# The interface between an antibody Fv and a DUF952 domain-containing protein

## The starting design

The starting design is an antibody Fv that sits against a DUF952 domain-containing protein, meeting a helix and its neighbouring loops mainly through CDR-H2, CDR-H3 and CDR-L3. All structures and binding effects described here are computed predictions, not measurements.

Target sequence: MFHVVEADRWAEHDADDPYAPDSLDEEGFVHAATNETVQWVGQQFYADADDPRLLVLDREALDAEVRYESGRDGAFPHVYGEIDADAIVDVIQFERDEAGRYVRPERDSP

Starting Fv: VH: EVQLVQSGAEVKKPGSSVKVSCKASGGTFKDYAYSWVRQAPGQGLEWMGGIILLFGFTNYAQKFQGRVTITADESTSTAYMELSSLRSEDTAVYYCAREDVYNPENVIWGQGTLVTVSS VL: NFMLTQPHSVSESPGKTVTISCTRSSGNIGGSPVYWYQQRPGSAPTTVIYRTKPAHSGVPDRFSGSIDSSSNSASLTISGLKTEDEADYYCQSTSIRNHGLVFGGGTKLTVL

The predicted pose of the binder on its target:
Amino acid sequence: MFHVVEADRWAEHDADDPYAPDSLDEEGFVHAATNETVQWVGQQFYADADDPRLLVLDREALDAEVRYESGRDGAFPHVYGEIDADAIVDVIQFERDEAGRYVRPERDSP
Amino acid sequence: EVQLVQSGAEVKKPGSSVKVSCKASGGTFKDYAYSWVRQAPGQGLEWMGGIILLFGFTNYAQKFQGRVTITADESTSTAYMELSSLRSEDTAVYYCAREDVYNPENVIWGQGTLVTVSS
Amino acid sequence: NFMLTQPHSVSESPGKTVTISCTRSSGNIGGSPVYWYQQRPGSAPTTVIYRTKPAHSGVPDRFSGSIDSSSNSASLTISGLKTEDEADYYCQSTSIRNHGLVFGGGTKLTVL
């Protein structure tokens, strides 16, 4: 499971603290993505991002409720609460091709 | 020159169903998301639902949940919207709209399909 | 989820500048792309603005969009107004919660 964040926003974050993006206050949950949906999420919501990163999340380490909302198989994971530091297992580049299109990360989520 | 060609106008009785088609030309069908949007006479645009073909995600507006079914046929590059239990207030022009996932700025609209529900 | 509110109508003279507002009731207007559509009587909508810029090469540069975080609104600005710009204009955004589309109520632009 992935969460998209700007590098500057992530650099301001203390890695030992729970992570609480603005969407948690504004929408009531954290936006996440699967390996299957992350490319579309990037293109749809992060087309103008300068230096996007992916937080790699361990779903089994999340204390907050995760709901897979909307779509045939519940394609979009939403995390209803802060993301504990233990649940963030890596921070990687959200890579783009030569045309600026986001590509699926080759890293599977744990 | 990309076009969305919709099926022709229909006159329906209350309680029946209508299925509107939207045939796309050009491009890779799975790279698109389709929305169905209706407009009653003298009214604004109203989103009914859509499908993101890249991963088969279908979503419906709450108002139409249970009455609308949106499907797609990759072999014919055609999206469909079926609305059941028709009422007179369902009289509207029905549009399909297509977004290219990789070039989202250029949303393309079909010509519209008039559905008239009358007894 | 949220609503997009537009003025019902606006009017202005040829050659002048008009701005049409689109205010989001809850959540951040900047969190999803905003589209602007033009619809002439009897015709299908056409996309004129994606985010802040003309959606395609057929849209005149005098059309532009903007986002104002403090008022939680988007705006369509048409400068050098022409009689051919007379149409209905709709803003549209996407719900992050359920990925559904949300349209504004539409604004009738009259060029006097």
């Amino acid at each position: 499971m992935f969460h998209v964040v700007e590098a500057d926003r992530w650099a301001e974050h203390d890695a030992d603290d729970p992570y609480a993006p603005d969407s948690l206050d504004e929408e009531g949950f954290v936006h996440a993505a699967t390996n299957e949906t992350v490319q579309w999420v990037g293109q749809q919501f992060y087309a103008d991002a300068d230096d996007p990163r992916l937080l790699v999340l361990d779903r089994e380490a999340l204390d907050a409720e995760v709901r897979y909302e909307s779509g045939r198989d519940g394609a979009f994971p939403h995390v209803y609460g802060e993301i504990d530091a233990d649940a963030i297992v890596d921070v990687i580049q959200f890579e783009r091709d030569e045309a600026g299109r986001y590509v699926r990360p080759e890293r599977d989520s744990p | 020159e990309v076009q969305l060609v919709q099926s022709g106008a229909e006159v329906k009785k209350p309680g029946s169903s209508v299925k509107v088609s939207c045939k796309a030309s050009g491009g890779t069908f799975k790279d698109y998301a389709y929305s169905w949007v209706r407009q009653a006479p003298g009214q604004g645009l109203e989103w009914m639902g859509g499908i993101i073909l890249l991963f088969g995600f279908t979503n419906y507006a709450q108002k139409f949940q249970g009455r609308v079914t949106i499907t797609a046929d990759e072999s014919t590059s055609t999206a469909y919207m079926e609305l059941s239990s028709l009422r007179s207030e369902d009289t509207a022009v029905y549009y399909c709209a297509r977004e290219d996932v990789y070039n989202p700025e250029n949303v393309i609209w079909g010509q519209g399909t008039l559905v008239t529900v009358s007894s | 989820n949220f609503m997009l509110t537009q003025p019902h109508s606006v009017s202005e003279s040829p050659g002048k500048t008009v701005t049409i507002s689109c205010t989001r009731s809850s959540g951040n207007i900047g969190g999803s792309p905003v589209y602007w559509y033009q619809q002439r009587p009897g015709s299908a909508p056409t996309t004129v603005i994606y985010r802040t810029k003309p959606a395609h090469s057929g849209v005149p540069d005098r059309f532009s969009g903007s986002i104002d975080s403090s008022s939680n609104s988007a705006s369509l600005t048409i400068s050098g107004l022409k009689t051919e710009d007379e149409a209905d204009y709709y803003c549209q955004s996407t719900s992050i919660r359920n990925h559904g589309l949300v349209f504004g109520g539409g604004t009738k632009l009259t060029v006097l």

Numbering runs sequentially along each chain and follows no antibody scheme. Binder residues carry the prefix VH or VL, and residues without one belong to the target.

Target W40, on the helix, is surrounded by VH I52, VH F55, VH V101 and VL H99. VH F55 also rests against T37, A75 and F76, VH F57 covers S70, G71 and F76, and VL H99 reaches F45 and F76. VH Y102 hydrogen-bonds to Q39 and lies against R101, VL I96 meets H31, and VL R51 forms a salt bridge with D48.

Each step makes one or more swaps in the reference, meaning the best design so far, which is initially the starting Fv.

## The heavy-chain loops around target Q39 and W40

Step 1 makes the swap VH L54Y in CDR-H2, where the leucine only grazes W40. Versus the reference, the variant is predicted to be the weaker binder, and the leucine stays. The complex cannot be modelled with confidence, so no contacts explain the result. The larger ring may simply fit poorly at this point in the loop.

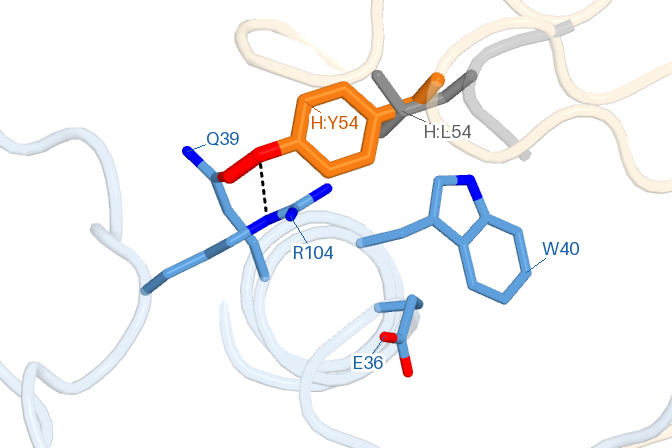
VH L54Y near target E36, Q39, W40 and R104, with the old side chain in gray, the new one in orange and target residues in blue. Each close-up shows one of several predicted models, with close polar atoms joined by dashes; the text goes by what most predictions agree on, which may be fewer bonds.

Step 2 tries VH I52V, shortening a CDR-H2 side chain that lies against W40. The variant is expected to bind more loosely than the reference and is set aside. No reliable placement emerges for it. Valine keeps the branched shape of isoleucine but is a carbon smaller, so it plausibly covers the tryptophan less well.

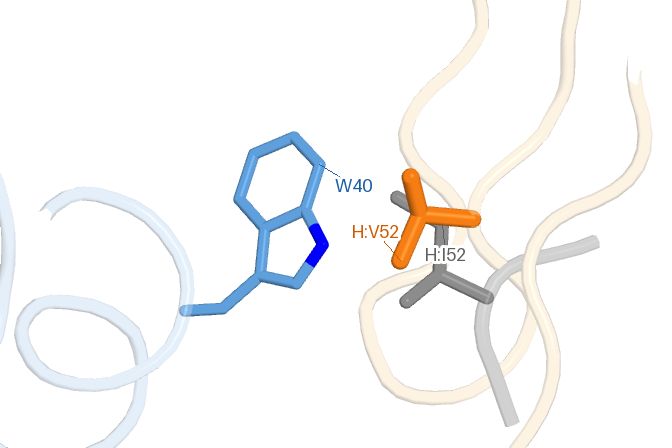
VH I52V beside target W40.

Step 3 combines VH I52F with VH F55H. The isoleucine contacts W40, and the original phenylalanine spans T37, W40, A75 and F76. The modelled interaction loses strength against the reference, and neither swap is kept. The binding mode is uncertain. A ring at VH 52 could crowd the tryptophan, and histidine at VH 55 offers a smaller, more polar face, but these effects cannot be separated.

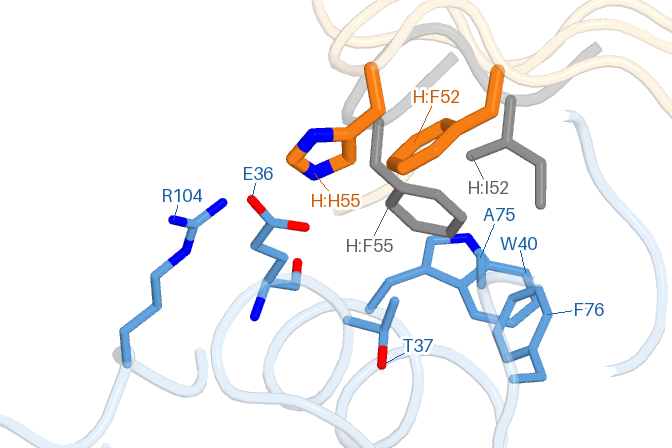
VH I52F and VH F55H, laid onto the earlier design's pose, with target T37, W40, A75 and F76.

Step 4 moves to CDR-H3 with VH Y102E, replacing the tyrosine that hydrogen-bonds to Q39 and rests on Q39 and R101. Versus the reference, this variant is predicted to be a far weaker binder, so the tyrosine remains. Although glutamate could in principle pair with R101, no dependable model of the complex results. A reasonable inference is that a negative charge cannot replace the broad surface of the ring.

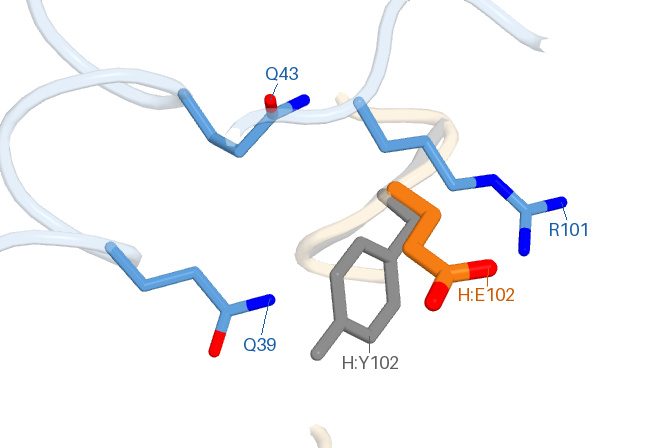
VH Y102E, laid onto the earlier design's pose, with target Q39, Q43 and R101.

## CDR-H3 and the light chain at target W40 and F45

Step 5 introduces VH V101I, VL N28K and VL H99F. The valine contacts W40, the CDR-L1 asparagine brushes E26, and the CDR-L3 histidine sits among W40, F45 and F76. The variant is expected to bind more tightly and becomes the reference, with all three swaps carried forward.

VH I101 and VL F99 keep their predecessors' partners, while VL K28 makes no lasting target contact. The pose shifts, bringing the backbones of VH F55 and VH G56 into hydrogen bonds with that of R72, and VL S32 into one with the Q44 backbone. Phenylalanine plausibly suits the aromatic cluster better than histidine, although no single swap can take the credit.

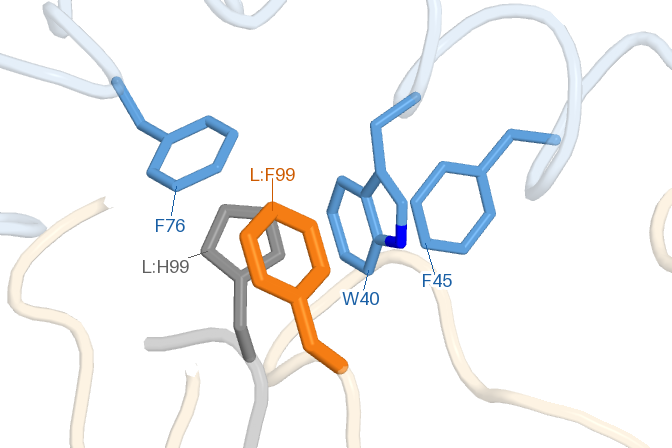
VL H99F among target W40, F45 and F76.

Step 6 applies VH L53E, VH I101Y and VL G31I. In the reference, the leucine skims R72, the isoleucine lies on W40, and the glycine lightly meets Q44, F45 and Y46. The computed interaction loses strength against the reference, and the swaps are dropped.

VH Y101 still contacts W40, but VH E53 finds no steady partner and VL I31 only grazes F45. The hydrogen bonds gained in step 5 disappear, while the VH Y102 backbone bonds to R101 and VL S32 settles against F45. The added bulk or charge may disturb how the loops sit.

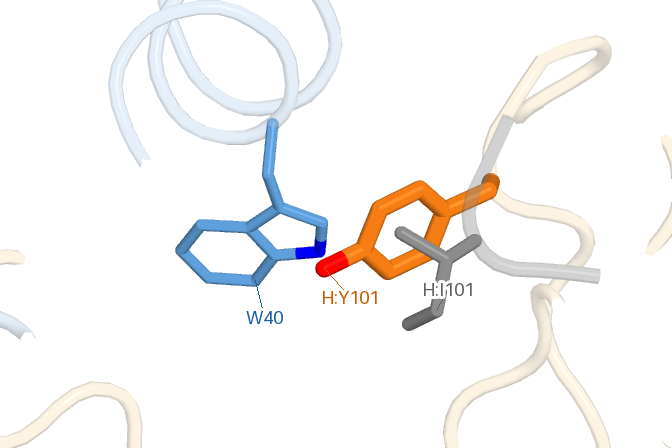
VH I101Y beside target W40.

Step 7 makes the lone swap VL I96Y in CDR-L3, where the isoleucine now rests against F45. Versus the reference, the variant is predicted to be the stronger binder, and it is carried forward. The tyrosine retains F45 and extends to H31, V41 and Y46. The gain belongs to this swap, probably because the ring fills a largely aromatic patch that isoleucine covers only in part.

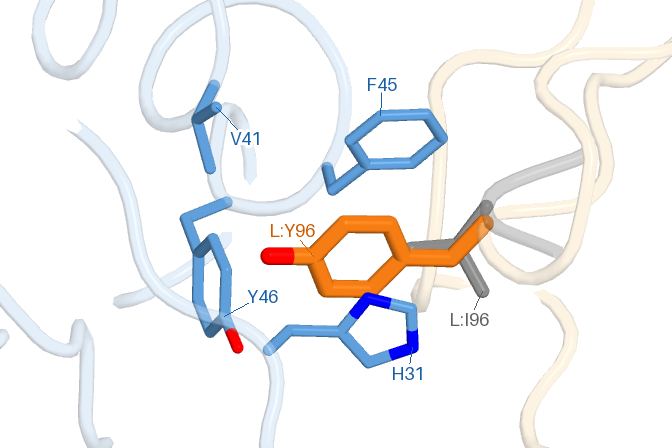
VL I96Y with target H31, V41, F45 and Y46.

Step 8 pairs VH I101V, which restores the starting valine, with VL F99Y. The isoleucine touches W40, and the phenylalanine touches W40, F45 and F76. Binding is expected to be tighter than in the reference, and this variant takes its place.

VL Y99 keeps those aromatic neighbours, adds contact with E69 and hydrogen-bonds to H78 on a target strand. VH V101 stays on W40, and its backbone bonds to Q43. Elsewhere, VH F57 gains A75 and loses G71, VH Y102 reaches W40, and VL G31 forms a backbone hydrogen bond with A47. The backbone bonds from VH L53 and VH F55 to R72 are lost. A hydroxyl that finds a partner while the ring stays packed is an attractive explanation, but the valine may also contribute.

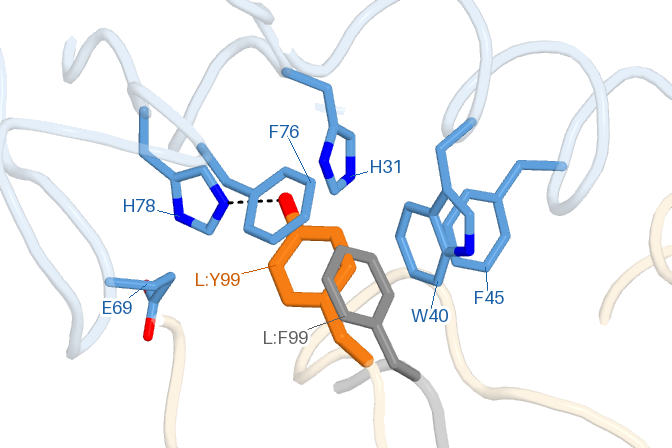
VL F99Y with target H31, W40, F45, E69, F76 and H78.

## CDR-L3 and its neighbours on the aromatic surface

Step 9 combines VH F55S, VL T94Y and VL Y99W. The phenylalanine covers T37, W40 and F76, the threonine touches F45, and the tyrosine sits among W40, F45, E69 and F76 while bonding to H78. The predicted interaction loses a great deal of strength against the reference, which stands.

The variant cannot be placed reliably, so any explanation rests on chemistry alone. Serine removes a large hydrophobic face, tryptophan lacks the tyrosine hydroxyl, and the enlarged CDR-L3 side chains may compete for room near F45.

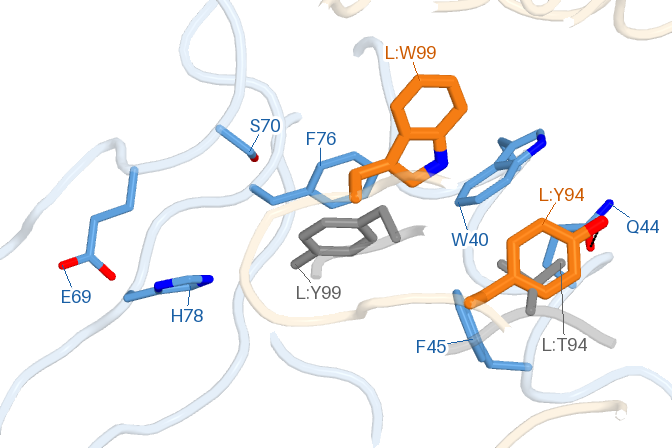
VL Y99W and VL T94Y with target W40, Q44, F45, E69, F76 and H78.

Step 10 makes VH V101I, VL Y96R and VL Y99H. The valine contacts W40 and bonds through its backbone to Q43. VL Y96 covers H31, V41, F45 and Y46, and in this reference also hydrogen-bonds to Y46, while VL Y99 links the aromatic cluster to E69 and H78. Versus the reference, the variant is predicted to be much the weaker binder and is discarded.

VH I101 keeps W40 without the Q43 bond, VL R96 loses V41, and VL H99 loses E69 and H78. New polar contacts join VH E99 to Q44, VL R51 to D48 and VL R97 to the E27 backbone. They apparently do not make up for the lost contacts.

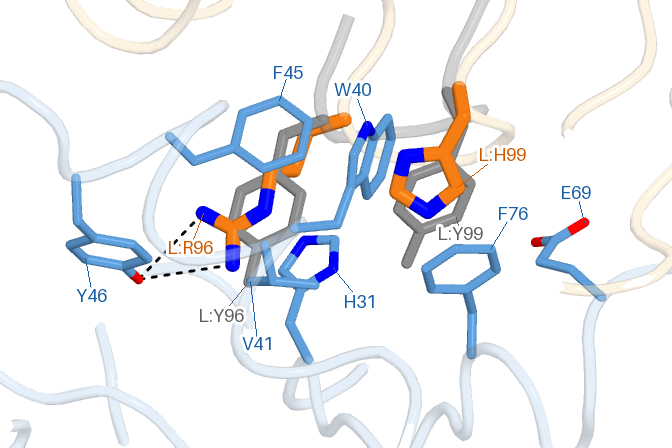
VL Y96R and VL Y99H with target H31, W40, V41, F45, Y46, E69 and F76.

Step 11 introduces VH V101L, VL G31S and VL T94L. The valine engages W40 and Q43, the glycine pairs backbone to backbone with Y46 and A47, and the threonine touches F45. The variant is expected to bind about on par with the reference, which is retained.

All of these contacts survive. VL S31 adds a backbone hydrogen bond to D48, VL L94 extends to W40 and Q44, and VH E99 bonds to Q44. The swaps seem tolerated as a set, but the contacts do not explain why the additions bring no net gain.

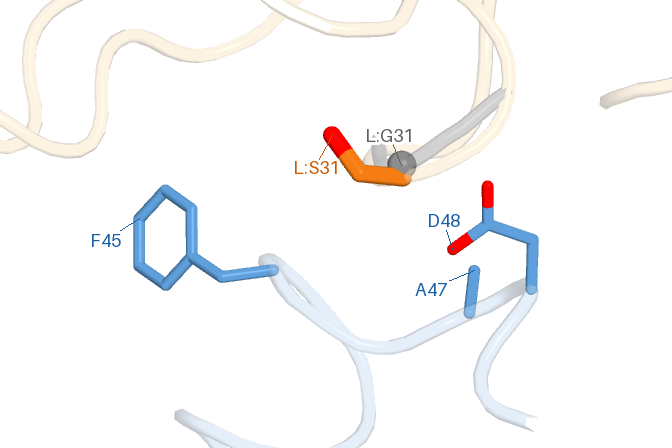
VL G31S near target F45, A47 and D48.

Step 12 pairs VL Y96R with VL R97S. The tyrosine occupies the patch formed by H31, V41, F45 and Y46, and the original arginine forms a salt bridge with E27. The modelled interaction weakens sharply against the reference, and neither swap is kept.

VL R96 preserves the Y46 hydrogen bond but again misses V41, and VL S97 trades the salt bridge for contact with F29. VH E99 and VL R51 gain bonds to Q44, whereas the links from VH F57 to A75, VH V101 to Q43 and VL G31 to Y46 are lost. Poorer packing and the missing charge pair may both matter.

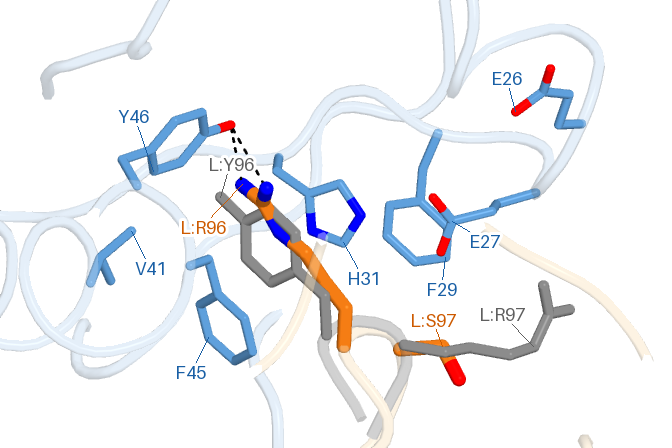
VL Y96R and VL R97S with target E27, F29, H31, V41, F45 and Y46.

Step 13 makes VL Y99H alone, returning the starting histidine to the site where tyrosine contacts W40, F45, E69 and F76 and bonds to H78. Versus the reference, the variant is predicted to be a far weaker binder, so the tyrosine stays.

Histidine keeps W40, F45 and F76 but reaches neither E69 nor H78. VH Y102 leaves W40 and VL G31 loses its backbone pairing, although VH E99 gains Q44 and VL R51 gains A47 and the D48 salt bridge. This step isolates the position, and suggests that the longer tyrosine both fills the site and helps seat the other loops.

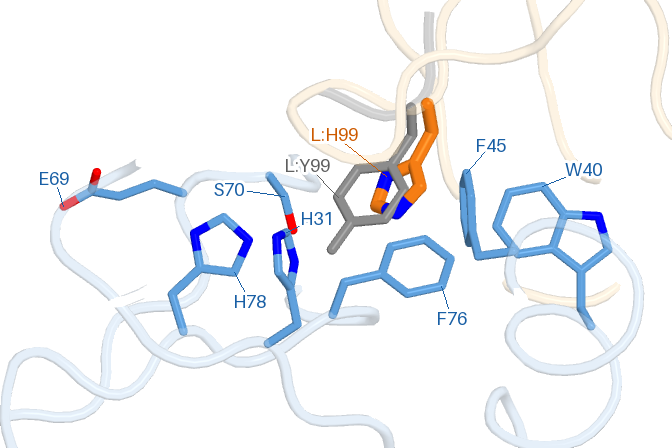
VL Y99H with target W40, F45, E69, F76 and H78.

## The patches around target T37, Q39 and Y46

Step 14 combines VH F55I, VH Y102E and VH P104G. The phenylalanine lies against T37, W40 and F76, the tyrosine against Q39 and W40, and the CDR-H3 proline against Q43. The variant is expected to bind far more loosely than the reference and is set aside.

VH I55 retains only T37, VH E102 merely brushes Q39, Q43 and R101, and VH G104 has no stable contact. The backbone bonds of VH V101 and VL G31 vanish, while VL S32 meets F45 and VL R97 meets F29. Reduced cover over W40 and a more flexible CDR-H3 are plausible causes, though their shares are unknown.

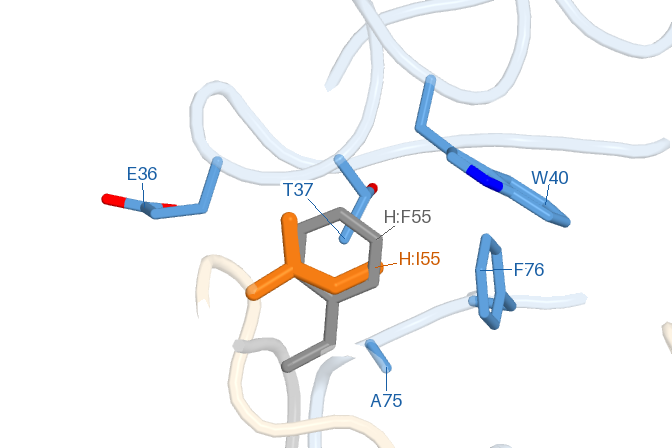
VH F55I with target E36, T37, W40, A75 and F76.

Step 15 makes VL Y96E, replacing the ring that covers H31, V41, F45 and Y46 and hydrogen-bonds to Y46. The computed interaction loses much of its strength against the reference, which is kept. Glutamate touches only F45, and VH F57 loses A75. A smaller, charged side chain probably pays to shed water here while covering little of the patch.

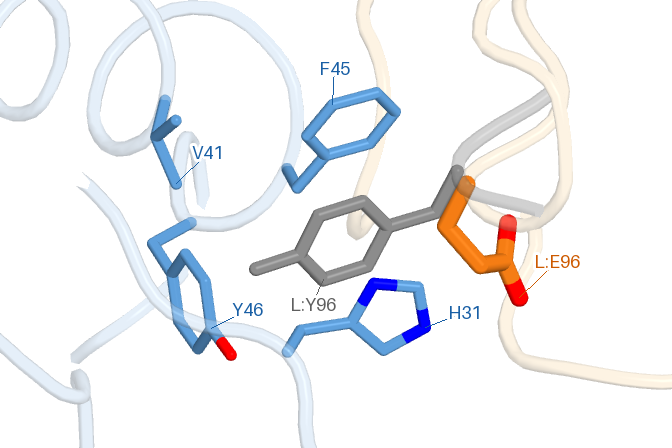
VL Y96E with target H31, V41, F45 and Y46.

## The resulting interface

The best design overall is the reference from step 8. It differs from the start by VL N28K, VL I96Y and VL H99Y, with the heavy chain back at its original sequence. It is predicted to bind far better than the starting Fv, and its interface is modelled with confidence.

Final Fv: VH: EVQLVQSGAEVKKPGSSVKVSCKASGGTFKDYAYSWVRQAPGQGLEWMGGIILLFGFTNYAQKFQGRVTITADESTSTAYMELSSLRSEDTAVYYCAREDVYNPENVIWGQGTLVTVSS VL: NFMLTQPHSVSESPGKTVTISCTRSSGKIGGSPVYWYQQRPGSAPTTVIYRTKPAHSGVPDRFSGSIDSSSNSASLTISGLKTEDEADYYCQSTSYRNYGLVFGGGTKLTVL

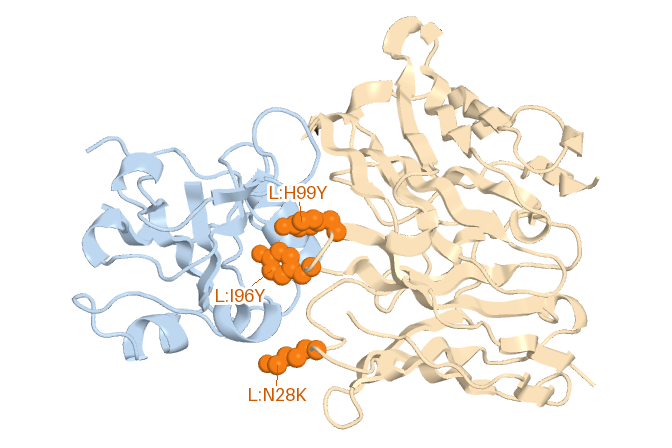
The whole final complex, with the target in pale blue, the binder in pale orange and the side chains that differ from the start as orange spheres.

The predictions favor a binder that covers the aromatic surface around target W40 and F45 with well-fitted rings. The clearest evidence supports tyrosine at VL 96, spanning H31, V41, F45 and Y46, and at VL 99, lying among W40, F45 and F76 while bonding to H78. On the heavy chain, single swaps support keeping VH I52, VH L54 and VH Y102. The case for phenylalanine at VH 55, an aliphatic residue at VH 101, proline at VH 104 and the VL R97 salt bridge to E27 rests on combined swaps. VH F57 and the CDR-L1 hydrogen bonds to the target backbone complete the modelled interface, while VL K28 has no demonstrated role.

The predictions disfavor glutamate at VL 96 or VH 102, histidine at VL 99, valine at VH 52 and tyrosine at VH 54. Combinations that put arginine at VL 96 or larger rings around W40 and F45 also fare poorly. Extra polar contacts at the rim, including the salt bridge to D48, are not expected to compensate for giving up the central tyrosines.